# Designing a minibinder against a LuxR family regulator

The target is a LuxR family transcriptional regulator from the Pseudomonas syringae group, possibly just one domain of it.

Target sequence: MLRDNGTLPGSTPPSPVIQAAVLLTVKERQVLEWVAAGKTAWEIARIQECTEATVHFHTCNIRRKFDVHSLSAALVMAIRQGVISMR

Starting binder: SNPSEELKKLLEKLVEIVENSDDFTEEAKKQINSIYDYMKSYEGSDEKRDKNVYEILSDFKKQDPEDFKLLMRKLLQ

Modelled complex:
């Protein structure tokens, strides 16, 4: 519940959007932007000239950094926090 | 020793190098720590995990060749 969502002192992130923005690497941000554009992991690997293993490595890190279960949830949070630009 | 343990030791050493040296950017430190975290958190077989980690390291070498070169230089010292 919404007990301390107004408290923003930079401790652990008690609420999704009020702490410091999640810090994505350059490559994580790029991958997440392609996900937002509807690209599959295979397509992203070809665009980024890497393997799908590397794409999945980046999406795994993104989910972990936002502490969410799905890449869709991570995308929503990233947009709300201004971490990525849709267009 | 077995190949999985050797890979884990390699990643532990790479993390030690980036954390103890002033020659790496914060981005490079994040990248190396992320690879180690990926290996530790992988949910699947050791064989698939290790294959993926080698592919990730290979891609790191291609995409960040100067950081990779510096890591190798320090690893061999």
């Amino acid at each position: 519940m919404l007990r301390d969502n107004g408290t923003l002192p930079g401790s652990t992130p008690p609420s999704p959007v009020i702490q410091a923005a999640v810090l994505l690497t350059v490559k994580e941000r790029q991958v997440l932007e392609w996900v937002a554009a509807g690209k599959t992991a295979w397509e992203i690997a070809r665009i980024q000239e890497c393997t799908e293993a590397t794409v999945h490595f980046h999406t795994c890190n993104i989910r972990r950094k936002f502490d969410v279960h799905s890449l869709s949830a991570a995308l929503v949070m990233a947009i709300r926090q201004g971490v990525i630009s849709m267009r | 020793s077995n190949p999985s343990e050797e890979l884990k030791k390699l990643l532990e050493k790479l993390v030690e190098i980036v954390e103890n040296s002033d020659d790496f950017t914060e981005e490079a430190k994040k990248q190396i720590n992320s690879i180690y975290d990926y290996m530790k958190s992988y949910e699947g077989s050791d064989e698939k995990r290790d294959k993926n980690v080698y592919e990730i390291l290979s891609d790191f070498k291609k995409q960040d060749p100067e950081d990779f070169k510096l890591l190798m230089r320090k690893l061999l010292q």

None of these binders has been made or assayed; all structures and binding effects are predictions.

## Helices 2 and 3 of the binder

The first candidate applies p.Lys30Thr, p.Ile56Asp, p.Asp59Pro and p.Gln63His to the starting binder, the current lead, and is predicted to be severely damaging. No reliable bound structure emerges. In the lead, binder Ile56 rests against target Phe57, while binder Asp59 hydrogen-bonds to target Thr51 and Thr54. A charge beside the aromatic ring and a proline within helix 3 are both plausible causes.

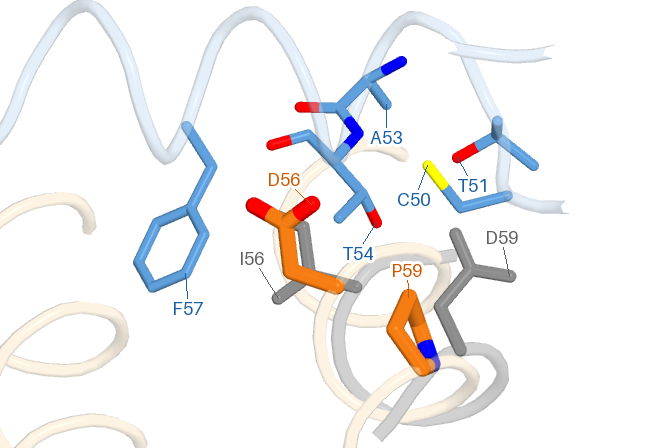
Binder mutations p.Ile56Asp and p.Asp59Pro are overlaid on the lead's pose near target Thr51, Thr54 and Phe57, with old side chains gray, new ones orange and target residues blue. Dashes in these pictures mark polar contacts in a single prediction; a bond that most other predictions lack is treated as absent in the text.

Combining p.Tyr38Phe, p.Glu55Lys, p.Ile56Val and p.Lys62Glu is predicted to impair binding greatly, and the binder's placement becomes uncertain. Binder Tyr38 and Ile56, both originally against target Phe57, are trimmed, while the charges near target Ala53 and Glu49 are reversed. Either kind of change could be responsible.

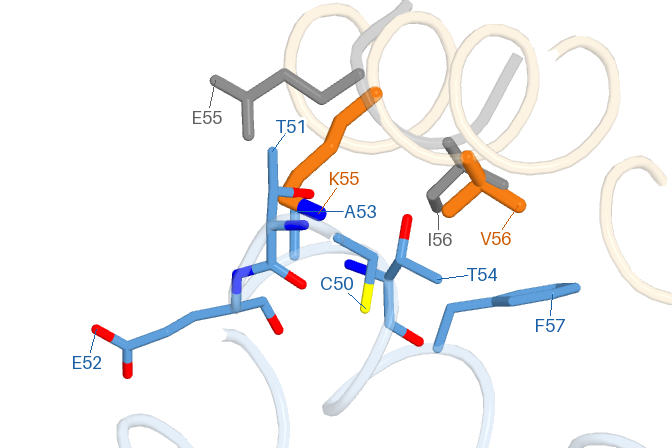
Mutations p.Glu55Lys and p.Ile56Val are overlaid on the lead's pose beside target Ala53 and Phe57.

With p.Glu27Arg and p.Lys62Leu, the design is far less likely to bind, by the model, and has no dependable pose. Binder Glu27 normally lies against target Thr25 and hydrogen-bonds to the backbone of target Val26. Arginine's side chain cannot accept a hydrogen bond as a carboxylate does, which may explain the loss, though the leucine could contribute.

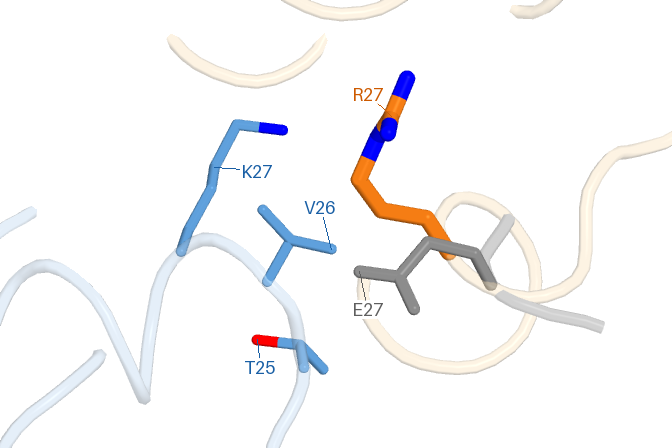
Mutation p.Glu27Arg is overlaid on the lead's pose beside target Thr25 and Val26.

The pair p.Tyr38Arg and p.Gln63Arg comes out far behind in the prediction, with no clear binding mode. In the lead, binder Tyr38 meets target Phe57, and binder Gln63 touches target Lys27 while hydrogen-bonding to the backbone of target Gln48. Arginine may be a poor substitute for the ring at one site and be repelled by the lysine at the other.

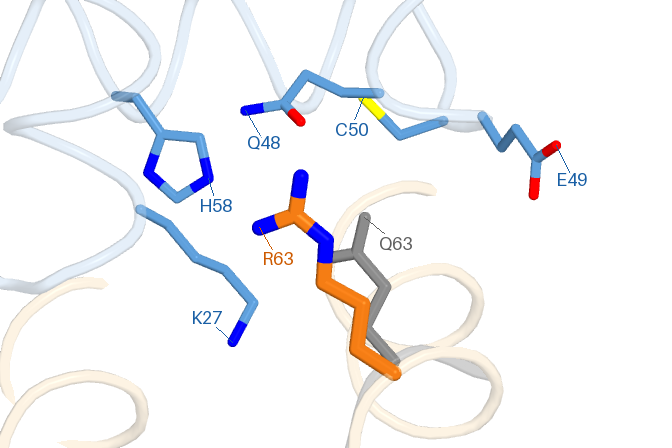
Mutation p.Gln63Arg is overlaid on the lead's pose near target Lys27 and Gln48.

## The target surface from Thr51 to Phe57

A candidate carrying p.Tyr38Met and p.Asn52Met is predicted to impair binding. The methionines keep the old partners, target Phe57 and Ala53 respectively, and binder Ile56 and Asp59 even gain packing against target Ala53 and Thr51. These contacts do not explain the decline.

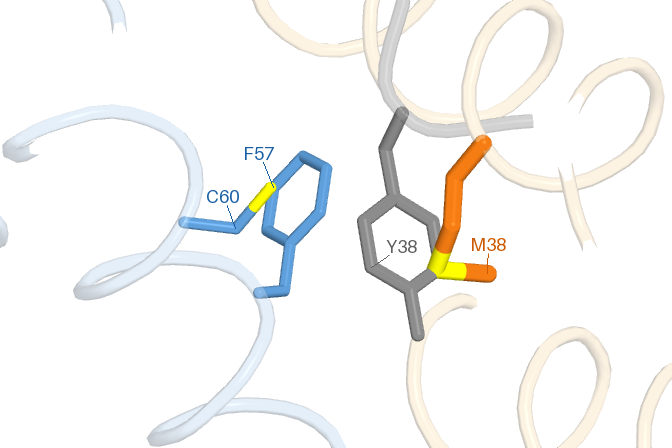
Mutation p.Tyr38Met is shown with target Phe57 and Cys60.

Together, p.Asn52Gly, p.Glu55Asp, p.Asp59Asn and p.Gln63Ser are predicted to be very damaging, leaving the complex poorly defined. Side chains that reached target Ala53, Lys27 and Gln48 become shorter or vanish. Binder position 59 keeps its size but loses its charge, which could weaken hydrogen bonding to the target threonines.

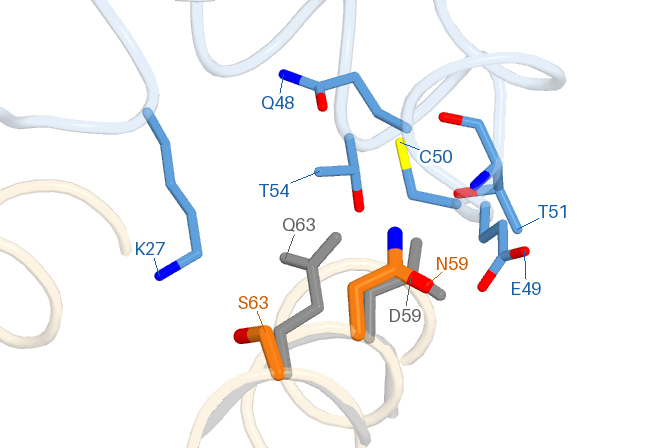
Mutations p.Asp59Asn and p.Gln63Ser are overlaid on the lead's pose near target Gln48, Thr51 and Thr54.

The set p.Tyr38Phe, p.Asn52Leu, p.Glu55Lys and p.Lys62Glu falls far behind in the prediction. Binder Phe38 touches target His56 and Cys60 as well as Phe57, and binder Leu52 and Lys55 still meet target Ala53. Binder position 62 loses its faint contact with target Glu49, perhaps through charge repulsion. Broader packing at one position evidently does not guarantee a better prediction.

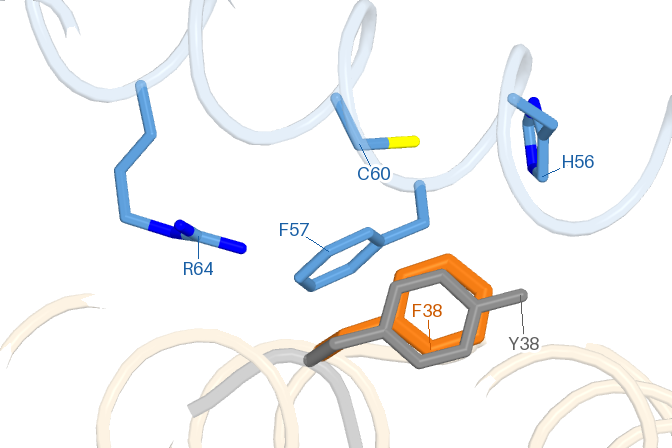
Mutation p.Tyr38Phe appears among target His56, Phe57 and Cys60.

Introducing p.Gln31Leu and p.Glu55His is predicted to be tolerated, with no clear gain, so neither is kept. Binder Leu31 settles against target Phe57, which the glutamine only grazed, and binder His55 reaches target Thr51 in addition to Ala53. Meanwhile, binder Glu27 loses its hold on target Thr25 and Val26, so gains and losses may cancel.

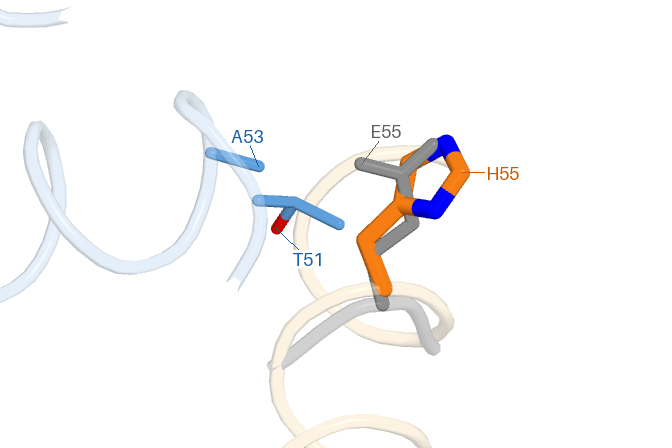
Mutation p.Glu55His is shown beside target Thr51 and Ala53.

Mutations p.Ile35Met, p.Tyr38Asp, p.Glu55Met and p.Asp64Glu make binding much less likely, by the model, and the new contacts cannot be assigned. Binder Ile35 and Tyr38 originally help cover target Phe57, a job that suits a small, charged aspartate poorly. The side chains meeting target Ala53 and Lys27 change too, so the cause stays open.

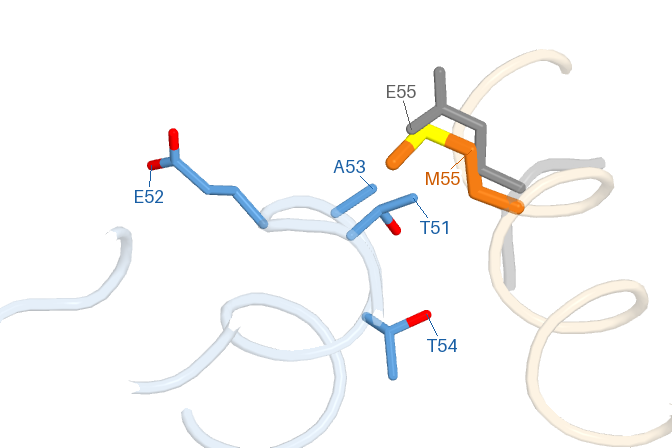
Mutation p.Glu55Met is overlaid on the lead's pose near target Thr51 and Ala53.

For p.Tyr38Arg, p.Ile56Thr, p.Lys62Gln and p.Asp64Glu, the prediction is sharply impaired binding, without a trustworthy pose. Binder positions 38 and 56 both become more polar, which probably makes them poorer neighbors for target Phe57, although neither change is examined alone.

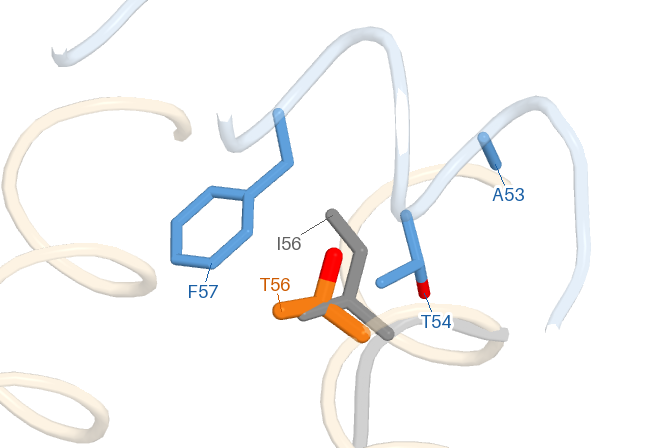
Mutation p.Ile56Thr is overlaid on the lead's pose beside target Ala53, Thr54 and Phe57.

Pairing p.Asp59Tyr with p.Asp64Gln is predicted to be highly damaging, and no convincing complex forms. Binder Asp59 fits against target Cys50 and Thr54, where a bulky tyrosine is unlikely to reproduce its hydrogen bonds. Neutral glutamine also cannot keep the salt bridge from binder Asp64 to target Lys27.

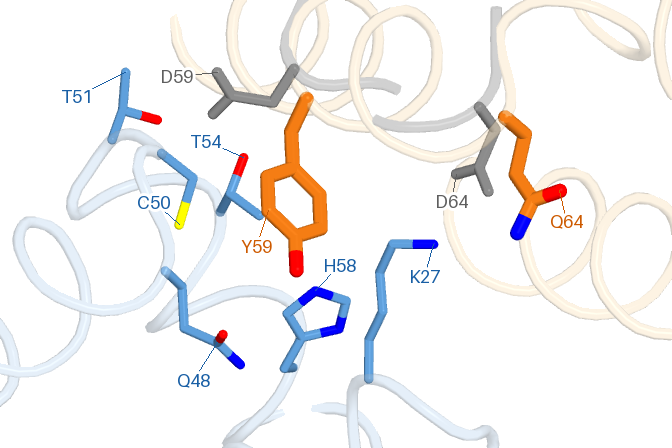
Mutations p.Asp59Tyr and p.Asp64Gln are overlaid on the lead's pose near target Lys27, Cys50 and Thr54.

The candidate with p.Gln31Leu and p.Ile35Thr comes out behind in the prediction. Both new residues merely brush target Phe57, against which binder Ile35 had packed. Binder Tyr38 and Asp59 gain some packing, but binder Glu27 and Gln63 lose their hydrogen bonds to the target backbone. Since p.Gln31Leu is tolerated in another pairing, suspicion falls on the smaller, polar threonine, without proof.

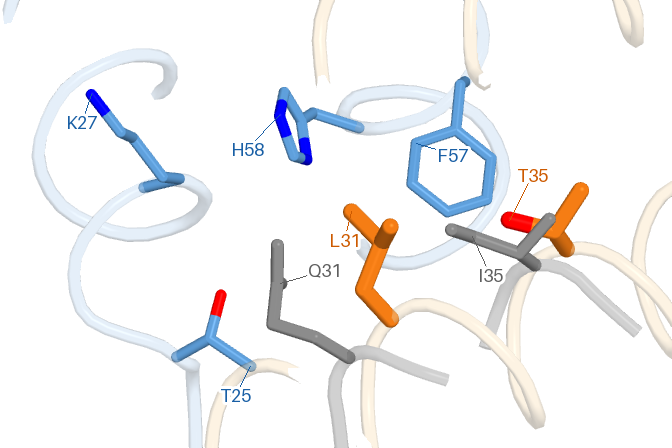
Mutations p.Gln31Leu and p.Ile35Thr appear with target Thr25, Lys27 and Phe57.

With p.Glu55Phe and p.Asp59Met, binding is predicted to be strongly impaired, and the binder cannot be placed reliably. Hydrophobic side chains replace the acids facing target Thr51, Ala53 and Thr54. Methionine is a poor hydrogen-bond partner for threonine, so losing binder Asp59 is again a plausible cause.

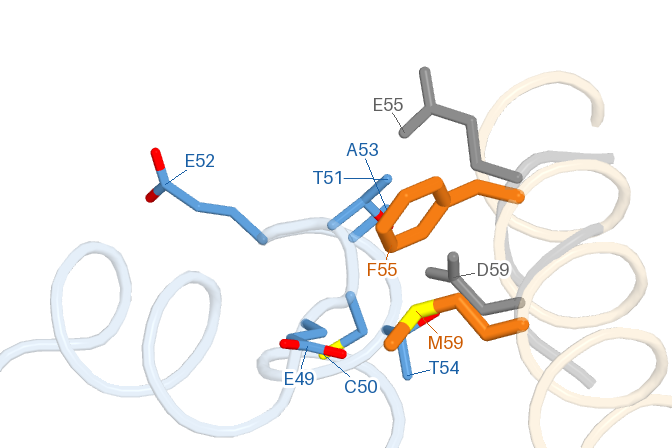
Mutations p.Asp59Met and p.Glu55Phe are overlaid on the lead's pose beside target Thr51, Ala53 and Thr54.

## Binder helix 2 and target Thr25, Arg64 and Lys65

The combination of p.Glu6Lys and p.Lys30Gln is predicted to improve binding greatly, and it becomes the current lead. Binder Lys30 only skimmed target Leu23 and Thr25, whereas Gln30 hydrogen-bonds to target Lys65. A neutral amide can accept a hydrogen bond from lysine, where another lysine would be repelled. Binder position 6, on helix 1, has no lasting target contact before or after, but its charge reversal may still contribute. The gain comes despite loss of the salt bridge between binder Asp64 and target Lys27.

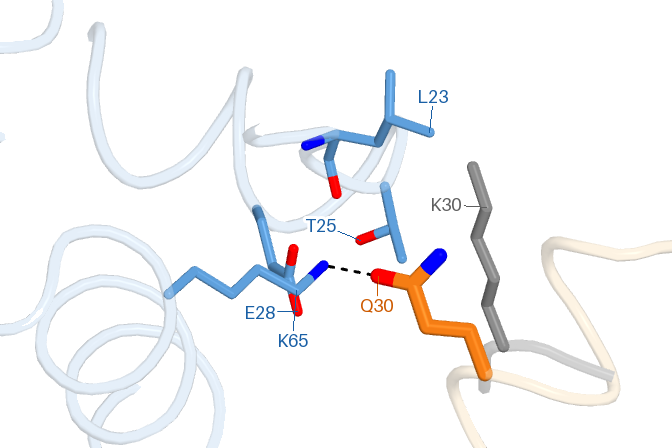
Mutation p.Lys30Gln is shown with target Leu23, Thr25 and Lys65.

Adding p.Pro3Glu, p.Glu27Asp, p.Ser34Gly and p.Asp37Asn is predicted to be advantageous, and all four pass into the current lead. Binder Asp27 preserves the contacts with target Thr25 and Val26 using a shorter side chain. Binder Asn37 now rests against target Arg64, which the aspartate hardly reached, while binder Gly34 gives up most of serine's contact with target Phe57. Binder Gln31 and Tyr38 gain packing against target Thr25 and Cys60 respectively, and binder position 3 still makes no steady contact. Smaller side chains may let helix 2 sit closer, but no single mutation can take the credit.

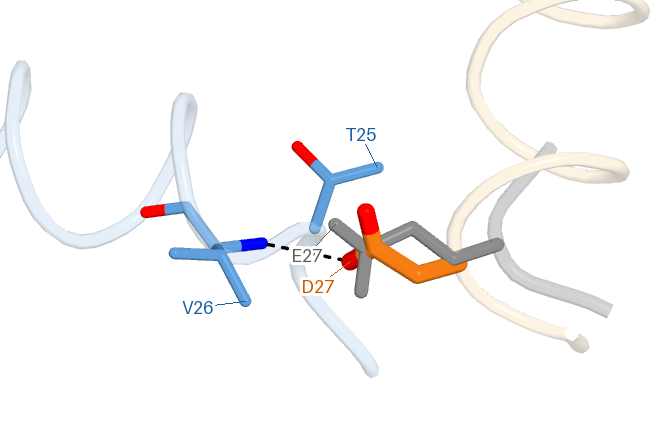
Mutation p.Glu27Asp appears beside target Thr25 and Val26.

Mutations p.Asp27Asn and p.Gln31Glu come out about level with the current lead in the prediction and are not carried forward. Both positions still touch target Thr25, and binder Asn27 keeps the hydrogen bond to the backbone of target Val26. This suggests that position 27 needs an acceptor more than a charge, although the new acid at binder position 31 could be compensating.

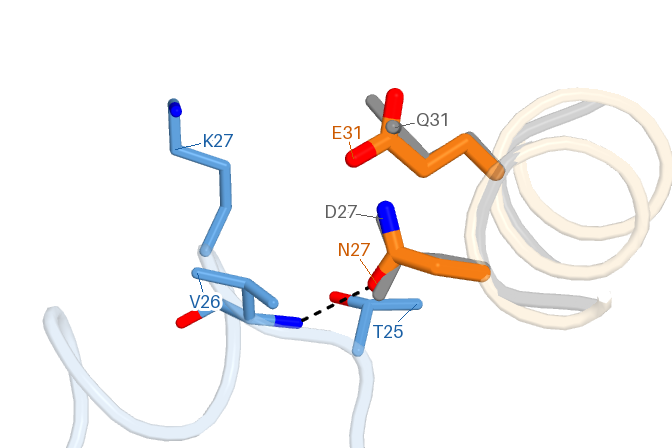
Mutations p.Asp27Asn and p.Gln31Glu are shown with target Thr25, Val26 and Lys27.

A candidate bearing p.Gln30Val and p.Gly34Tyr is much less likely to bind than the current lead, by the model. Valine loses the contact of binder Gln30 with target Leu23 and its hydrogen bond to target Lys65. Binder Tyr34 lies against target Phe57, Asn61 and Arg64, but binder Asp27 and Gln31 let go of target Val26 and Thr25 respectively. The large ring may wedge helix 2 away, an effect that cannot be separated here from losing the glutamine.

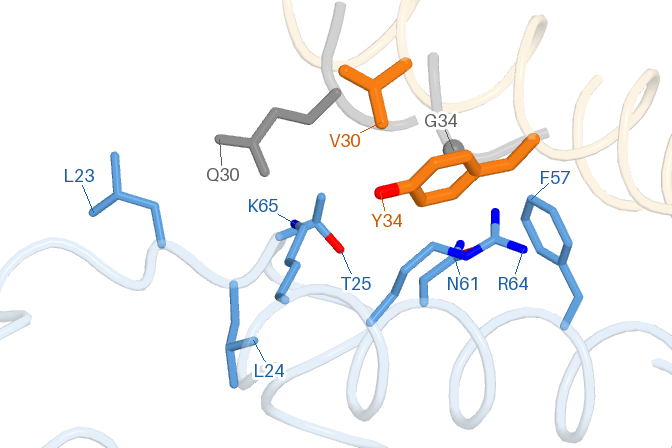
Mutations p.Gly34Tyr and p.Gln30Val appear with target Leu23, Phe57, Asn61, Arg64 and Lys65.

## The interface as a whole

The best design carries p.Pro3Glu, p.Glu6Lys, p.Glu27Asp, p.Lys30Gln, p.Ser34Gly and p.Asp37Asn. It comes out far ahead of the starting binder in the prediction, with a confidently modelled interface.

Final sequence: SNESEKLKKLLEKLVEIVENSDDFTEDAKQQINGIYNYMKSYEGSDEKRDKNVYEILSDFKKQDPEDFKLLMRKLLQ

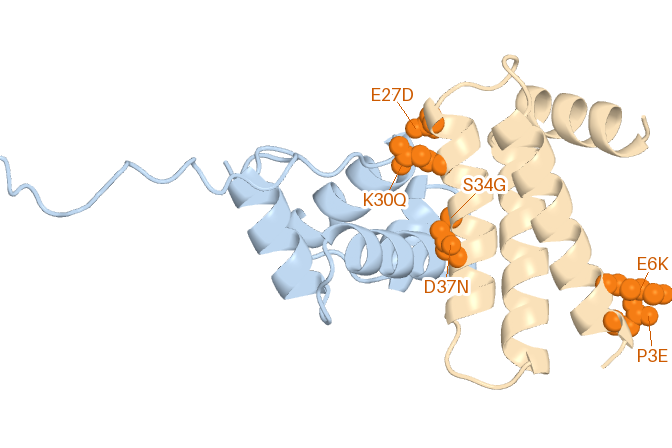
The final complex shows the target in pale blue and the binder in pale orange, with side chains that differ from the start as orange spheres.

The predictions favor a hydrophobic cluster of binder Ile35, Tyr38 and Ile56 around target Phe57. On helix 3, they favor keeping binder Asp59 to hydrogen-bond with target Thr51 and Thr54, and binder Gln63 to reach the backbone of target Gln48. Binder Asn52 and Glu55 cover target Ala53, with histidine apparently tolerated at position 55. Along binder helix 2, the preferred pattern is an acceptor at 27 for the backbone of target Val26, glutamine at 30 for target Lys65, a very small residue at 34 and asparagine at 37 against target Arg64.

Because the mutations come in groups, these preferences remain inferences. The predictions argue against replacing binder Asp59, shrinking the cluster's side chains or making them more polar, placing arginine at binder position 27 or 63, and adding bulk at 34 while giving up the hydrogen bond at 30.